The target is a DUF2185 domain-containing protein from Chitinophaga, and the sequence used here may cover just one of its domains. The binder is a nanobody (VHH).

Target sequence: MNSFNDPLNTAVFTTRFVIKDGELIHHVFHHEDDGAWEFTGATQAQDDKDYMVVALEEIIMRDATVMELSDLPLGEGAYRPSKDAPWQRFELENH

Starting nanobody: QVQLVESGGGLVQAGGSLRLSCAASRRFLARGDMAWFRQAPGKEREFVAKIGGSDDSTTYGDSVKGRFTISRDKGKNTVYLQMDSLKPEDTAVYYCAAAVYLYADGSEDDYDYWGQGTQVTVSS

The predicted pose of the binder on its target:
Amino acid sequence: MNSFNDPLNTAVFTTRFVIKDGELIHHVFHHEDDGAWEFTGATQAQDDKDYMVVALEEIIMRDATVMELSDLPLGEGAYRPSKDAPWQRFELENH
Amino acid sequence: QVQLVESGGGLVQAGGSLRLSCAASRRFLARGDMAWFRQAPGKEREFVAKIGGSDDSTTYGDSVKGRFTISRDKGKNTVYLQMDSLKPEDTAVYYCAAAVYLYADGSEDDYDYWGQGTQVTVSS
Repeated sequence: MNSFNDPLNTAVFTTRFVIKDGELIHHVFHHEDDGAWEFTGATQAQDDKDYMVVALEEIIMRDATVMELSDLPLGEGAYRPSKDAPWQRFELENH
Repeated sequence: QVQLVESGGGLVQAGGSLRLSCAASRRFLARGDMAWFRQAPGKEREFVAKIGGSDDSTTYGDSVKGRFTISRDKGKNTVYLQMDSLKPEDTAVYYCAAAVYLYADGSEDDYDYWGQGTQVTVSS
């Protein structure tokens, strides 16, 4: 079973749309610039109030399929179009 | 490379006020669990206040409760400590701290990044 090496209380980014509105997580980012994990749904964050910090465990409890991405390197992301679709990995653009 | 920078310290008379700022170099640190600690000469470092990353919940040390307020400006990646009704006993170097994990208890060991500190001196 793939699992994160990070402790379950690791702080990760997400959006209020995932946490409050129950949107499916379909993008995952492992950001190179700050080392942060980010988990987002279909609704794109527009300003600072849309972002939330939660424990990694909160994300896993909502959707354990993110554990397949535990080895996603810094500077990479992953996408899926639906809950049952496989994750598709990609390199993040520098900005 | 400096991750946290405190400012706003100085000399103030008893009963006065100061506002400390802690600027974080990374937004991740500024959004997580953050805290203020202080250390007076000859004493161990003491917990002052913390703010929670997920809900902005606040907790204060008993000696500062009711007089100090921790707050956060997420847009500026900055945490503040408003210090009112200052006493000579508040004289110390004040440190900002940030965790990469949630649910910090206010123990020093919970915080991964520390600033260099800013001196606050309260005269009688």

Numbering runs sequentially along each chain, with no antibody scheme. The target site combines hydrophobic strand residues, including A11, F13, A36, V53, V54 and A55, with polar and acidic ones such as N9, D33, D34, E38, D48 and E58. In the starting nanobody, CDR1 lies against the target around F13, while CDR3 forms backbone hydrogen bonds with target N9 and A11. All structures and outcomes here are computed predictions, plausible but not verified by measurement. Each variant is compared with the parent, meaning the best design up to that point.

## Variant 1: Y101I

Binder Y101, in CDR3, rests against target P7, N9 and T10. Replacing it with isoleucine is predicted to be helpful, and this variant becomes the parent. I101 touches only target N9, so the contacts do not explain the gain. An aromatic ring may simply be an awkward fit beside this loop.

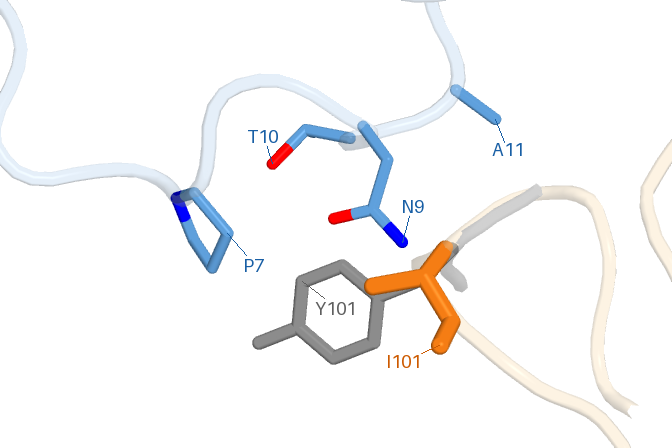
Y101I beside target P7, N9, T10 and A11, with the old side chain in gray, the new one in orange and target residues in blue. In every panel, a dashed line is a polar contact in that particular model; the text follows the consensus of the predictions, so the two can differ.

## Variant 2: R27F

In this parent, CDR1 residue R27 lies against target F13 and forms a salt bridge with target E38. With phenylalanine in its place, predicted affinity is about the same, and the parent stays. F27 contacts target F13 and Y51, so aromatic packing may make up for the missing salt bridge.

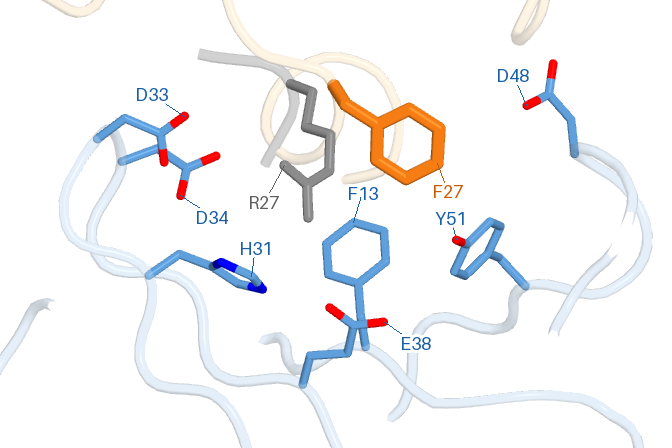
R27F with surrounding target residues, including F13, E38 and Y51.

## Variant 3: S54R

Binder S54, in CDR2, only grazes target V53. Arginine here is predicted to boost binding greatly, and the edit is carried forward. R54 lies along target V54 and E58 and forms a salt bridge with the latter. Its length probably lets it reach a carboxylate that serine cannot, while its aliphatic stem adds packing. Elsewhere, binder F28 loses contact with target A11.

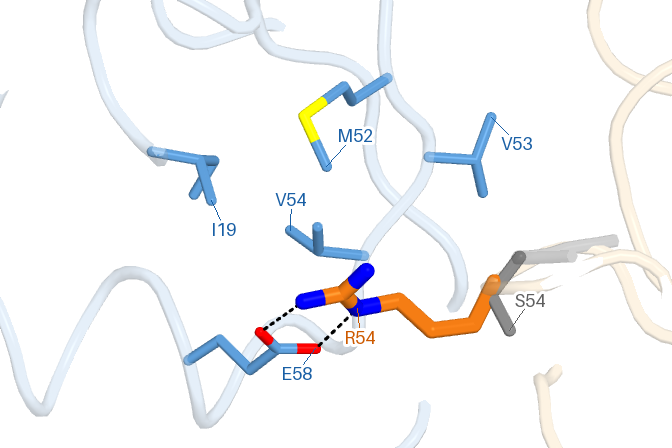
S54R with target I19, M52, V53, V54 and E58.

## Variant 4: I101R

Arginine replaces binder I101, whose one partner is target N9. The edit is predicted to be harmless but brings no gain, so I101 stays. R101 reaches target P7 as well as N9, while binder F28 trades a contact with target D34 for one with A11. Since both tyrosine and arginine touch P7 without outdoing isoleucine, that contact appears to matter little.

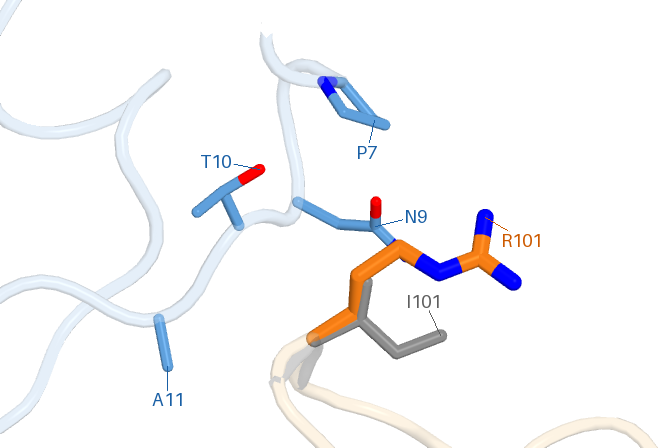
I101R with target P7, N9, T10 and A11.

## Variant 5: R27Y

This edit puts tyrosine in place of binder R27, which contacts target F13 and pairs with E38. The result is a much poorer predicted binder and is dropped. Y27 only brushes target Y51, the nanobody shifts on the target, and binder R54 no longer packs against target E58. Unlike phenylalanine, tyrosine loses F13 along with the salt bridge, perhaps because its hydroxyl keeps the ring from settling in the same place.

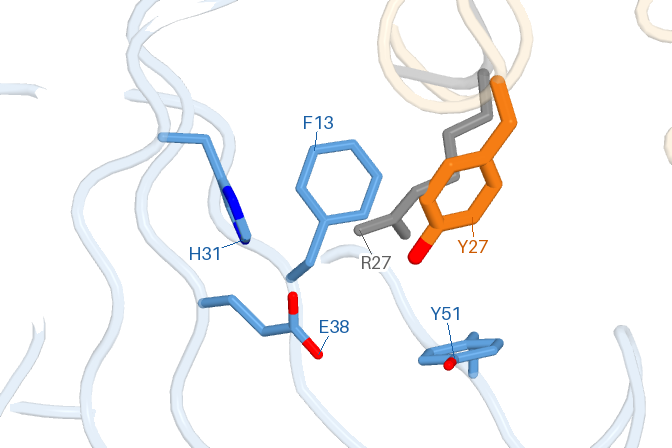
R27Y with target F13, H31, E38 and Y51.

## Variant 6: R31L

Binder R31, in CDR1, sits against target F13 and makes a salt bridge with D48. Predicted affinity is far lower with leucine, and the parent is kept. L31 touches target F13 and V53 but cannot pair with an acid. Three other binder residues also lose interactions: R27 with target E38, F28 with target F13, and R54 with target V54. This suggests that the polar tip of R31 helps hold the wider interface in position.

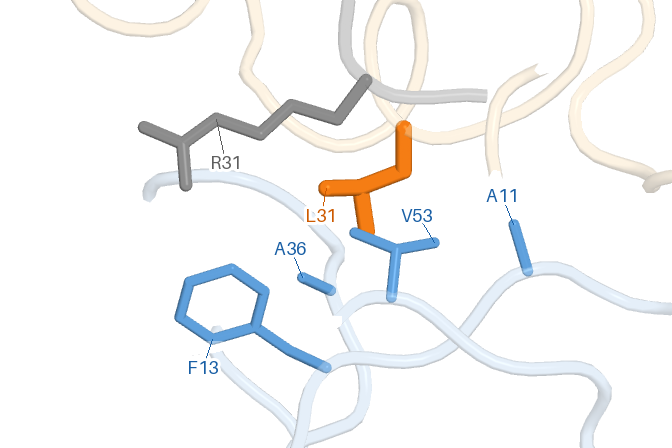
R31L, with the old binder laid onto the new pose, beside target A11, F13, A36 and V53.

## Variant 7: L102T

CDR3 residue L102 nestles among target A11, V53, V54 and A55, and its backbone hydrogen-bonds to target N9. Threonine is predicted to diminish binding sharply, so leucine stays. T102 keeps the backbone pairing with N9 and still touches A11, V54 and A55, but it loses V53. A shorter, more polar side chain probably covers this hydrophobic patch less well.

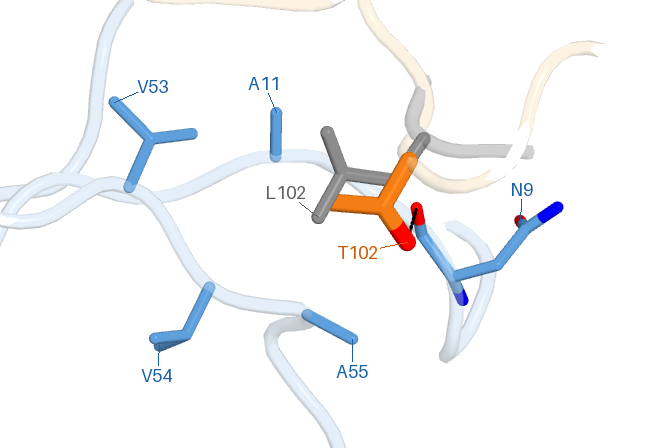
L102T with target N9, A11, V53, V54 and A55.

## Variant 8: R54T

Threonine replaces binder R54, which packs against target V54 and forms the salt bridge with E58. The edit is predicted to be very harmful and is not kept. T54 makes only a hydrogen bond to the backbone of target V53, which seems a poor exchange for the reach and charge of arginine.

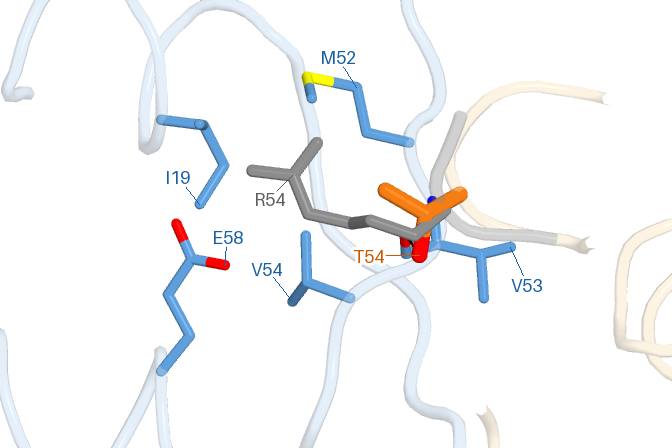
R54T with target I19, M52, V53, V54 and E58.

## Variant 9: F28R

Binder F28, in CDR1, contacts target F13, D34 and A36. The arginine variant is a better predicted binder and becomes the parent, which now carries F28R/S54R/Y101I. R28 gives up F13, keeps D34 and A36, and adds a hydrogen bond to the backbone of D34. A positively charged hydrogen-bond donor likely suits this acidic target loop better than a plain ring does.

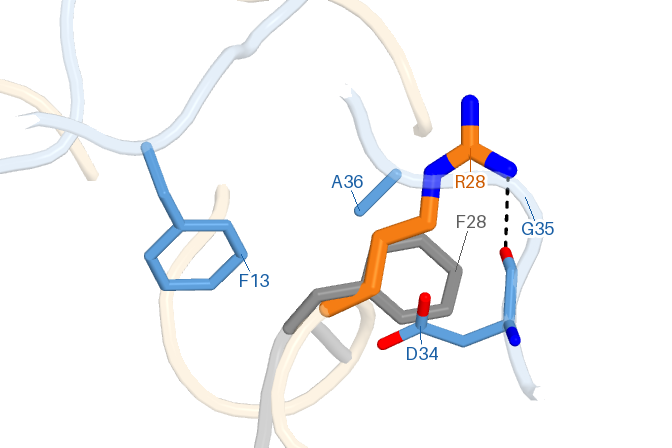
F28R with target F13, D34, G35 and A36.

## Variant 10: V100K

CDR3 residue V100 meets target A11 through a hydrogen bond between their backbones. Lysine leaves predicted affinity essentially unchanged, and the parent stands. K100 makes the same bond, which probably explains the tolerance, as no side chain is involved. In CDR1, gains and losses may cancel: R28 picks up target F13, H31 and a salt bridge with D33, while R26 leaves target D34 and R27 leaves target F13 and E38.

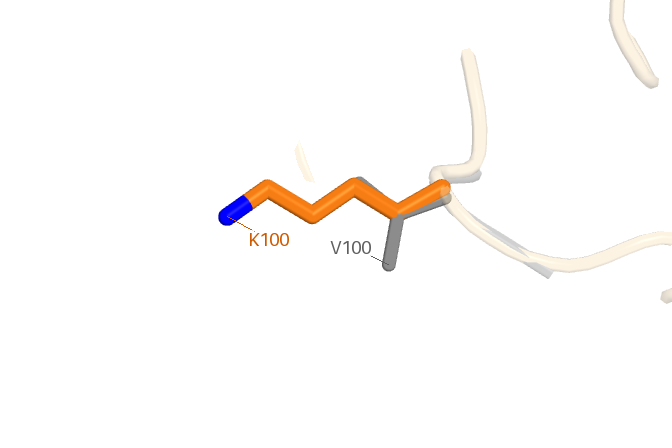
V100K, with no target residue near enough to be drawn.

## Variant 11: M34K

Binder M34, in CDR1, has no consistent contact with the target. Changing it to lysine gives a far poorer predicted binder, which is discarded. K34 has no steady target contact either, but the loop's interactions change. Binder R27 loses its salt bridge with target E38, and binder R26 moves from target D34 to a salt bridge with D33. Binder R28 loses its hydrogen bond to target D34 while gaining F13 and H31. This methionine usually points into a nanobody's core, so a buried charge may unsettle CDR1.

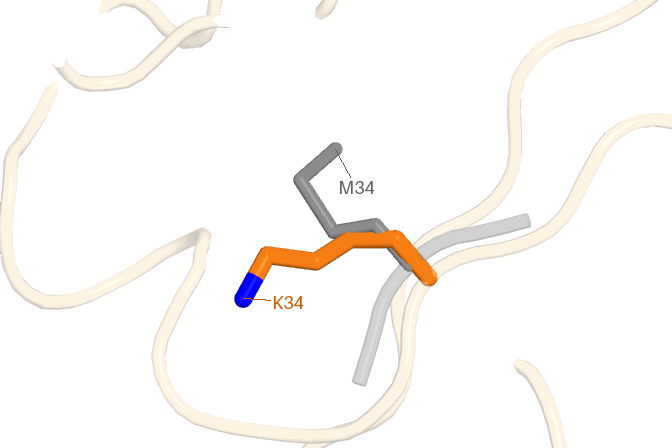
M34K, with no target residue close enough to appear.

## Variant 12: R31L

In the current parent, binder R31 touches target F13 and hydrogen-bonds to the backbones of target D48 and Y51. Leucine is again predicted to be harmful, though less severely than before, and R31 stays. L31 retains only F13. The salt bridge from binder R27 to target E38 and the hydrogen bond from binder R28 to target D34 also vanish. In both parents, hydrophobic contact seems unable to replace the polar links of arginine.

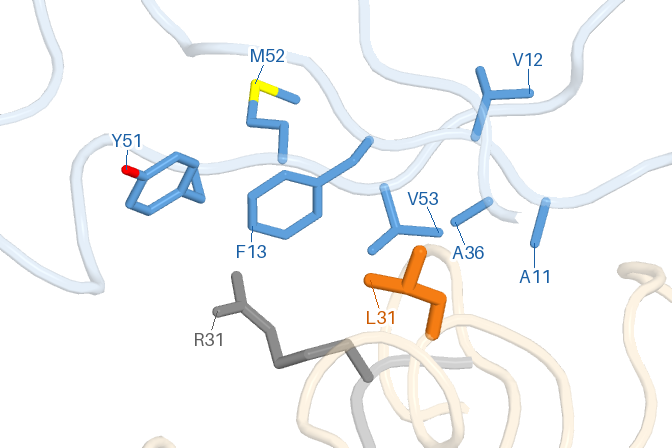
R31L with nearby target residues, including A11, F13, Y51 and V53.

## Variant 13: I101R

Binder I101, still resting on target N9, changes to arginine in the parent that carries R28. The predicted effect is neutral, and isoleucine is retained. R101 again adds target P7, while binder R54 loses its packing against target E58. Position 101 appears to accept either side chain, and the added charge finds no acidic partner.

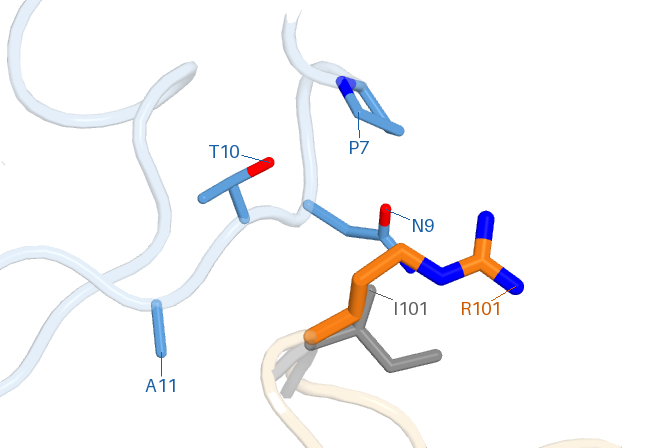
I101R beside target P7, N9, T10 and A11.

## Variant 14: R27Y

Tyrosine replaces binder R27, which still engages target F13 and E38 but now has R28 as its neighbour. Predicted affinity is lower, so the parent holds. Y27 makes no lasting contact with the target. Binder R28 gains target F13 and a hydrogen bond to target H31, but gives up A36 and its bond to the D34 backbone. As before, the likely cost is that tyrosine replaces neither interaction of R27.

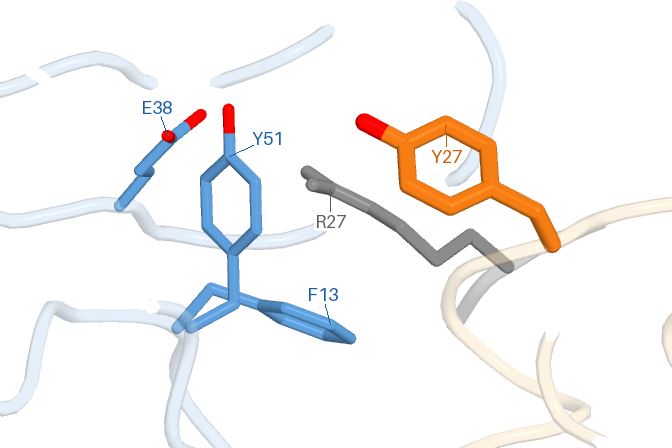
R27Y with target F13, E38 and Y51.

## Variant 15: R28H

Binder R28 lies against target D34 and A36 and hydrogen-bonds to the D34 backbone. Histidine is predicted to diminish binding and is set aside. H28 touches target F13, D34 and A36 and has its own hydrogen bond to D34, while binder R26 swaps target D34 for a salt bridge with D33. These contacts do not clearly explain the loss. With both phenylalanine and histidine trailing arginine, a full positive charge or the bond to the backbone may be what counts.

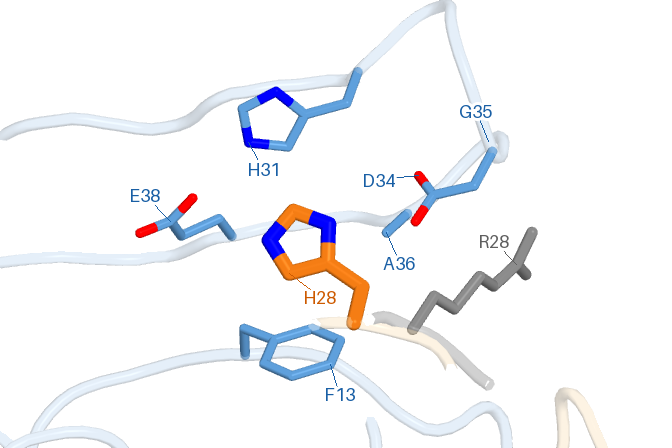
R28H with surrounding target residues, including F13, D34 and A36.

## Variant 16: R54A

Alanine trims back binder R54, the partner of target V54 and E58. This variant is a poorer predicted binder, and arginine remains. A54 makes only glancing contact with target V53, much as the original serine does. Serine, threonine and alanine all fail to reach E58, which supports the inference that length and charge give arginine its advantage.

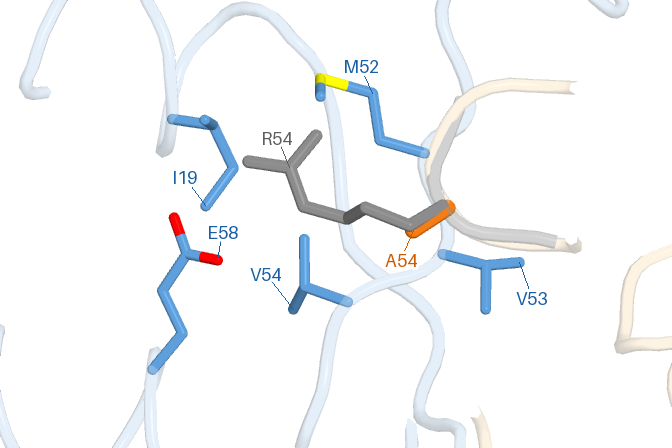
R54A with target I19, M52, V53, V54 and E58.

## The resulting design

The best design is variant 9, F28R/S54R/Y101I. Its predicted affinity is much higher than that of the starting nanobody, and its interface is modelled with confidence.

Final sequence: QVQLVESGGGLVQAGGSLRLSCAASRRRLARGDMAWFRQAPGKEREFVAKIGGRDDSTTYGDSVKGRFTISRDKGKNTVYLQMDSLKPEDTAVYYCAAAVILYADGSEDDYDYWGQGTQVTVSS

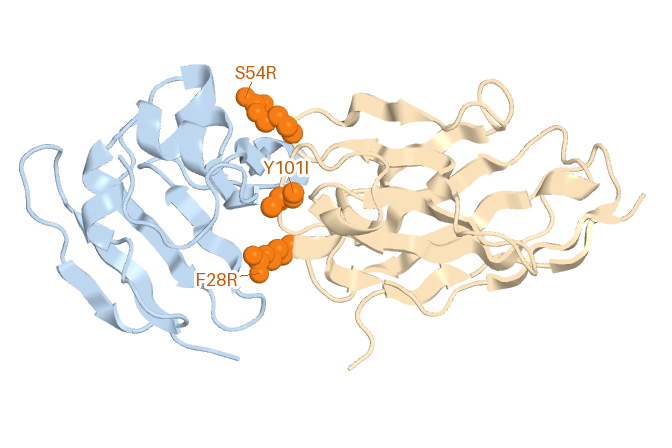
The whole final complex, with the target in pale blue, the binder in pale orange and the side chains that differ from the start as orange spheres.

## What this target wants

The predictions favor a binder that covers the target's hydrophobic strands and reaches the nearby acids and backbone groups with long, positively charged side chains. Arginine is preferred at binder position 54, where it pairs with target E58, and at 28, where it bonds to the backbone of target D34. It is also favored at 31, where it rests on target F13 and bonds to the backbones of D48 and Y51. Binder R27 links target F13 and E38, although phenylalanine does about as well in the one parent where it is tried.

In CDR3, the predictions favor leucine at 102, over target A11 and V53 to A55, alongside backbone hydrogen bonds from binder positions 100 and 102. The neighbouring side chains are more forgiving: valine or lysine serves at 100, and isoleucine or arginine at 101, with isoleucine preferred to tyrosine.

The binder edits predicted to be worth avoiding are short side chains at 54, rings at 28, leucine at 31, tyrosine at 27 and threonine at 102. Lysine at binder position 34 is also disfavored, even though that position has no steady contact with the target.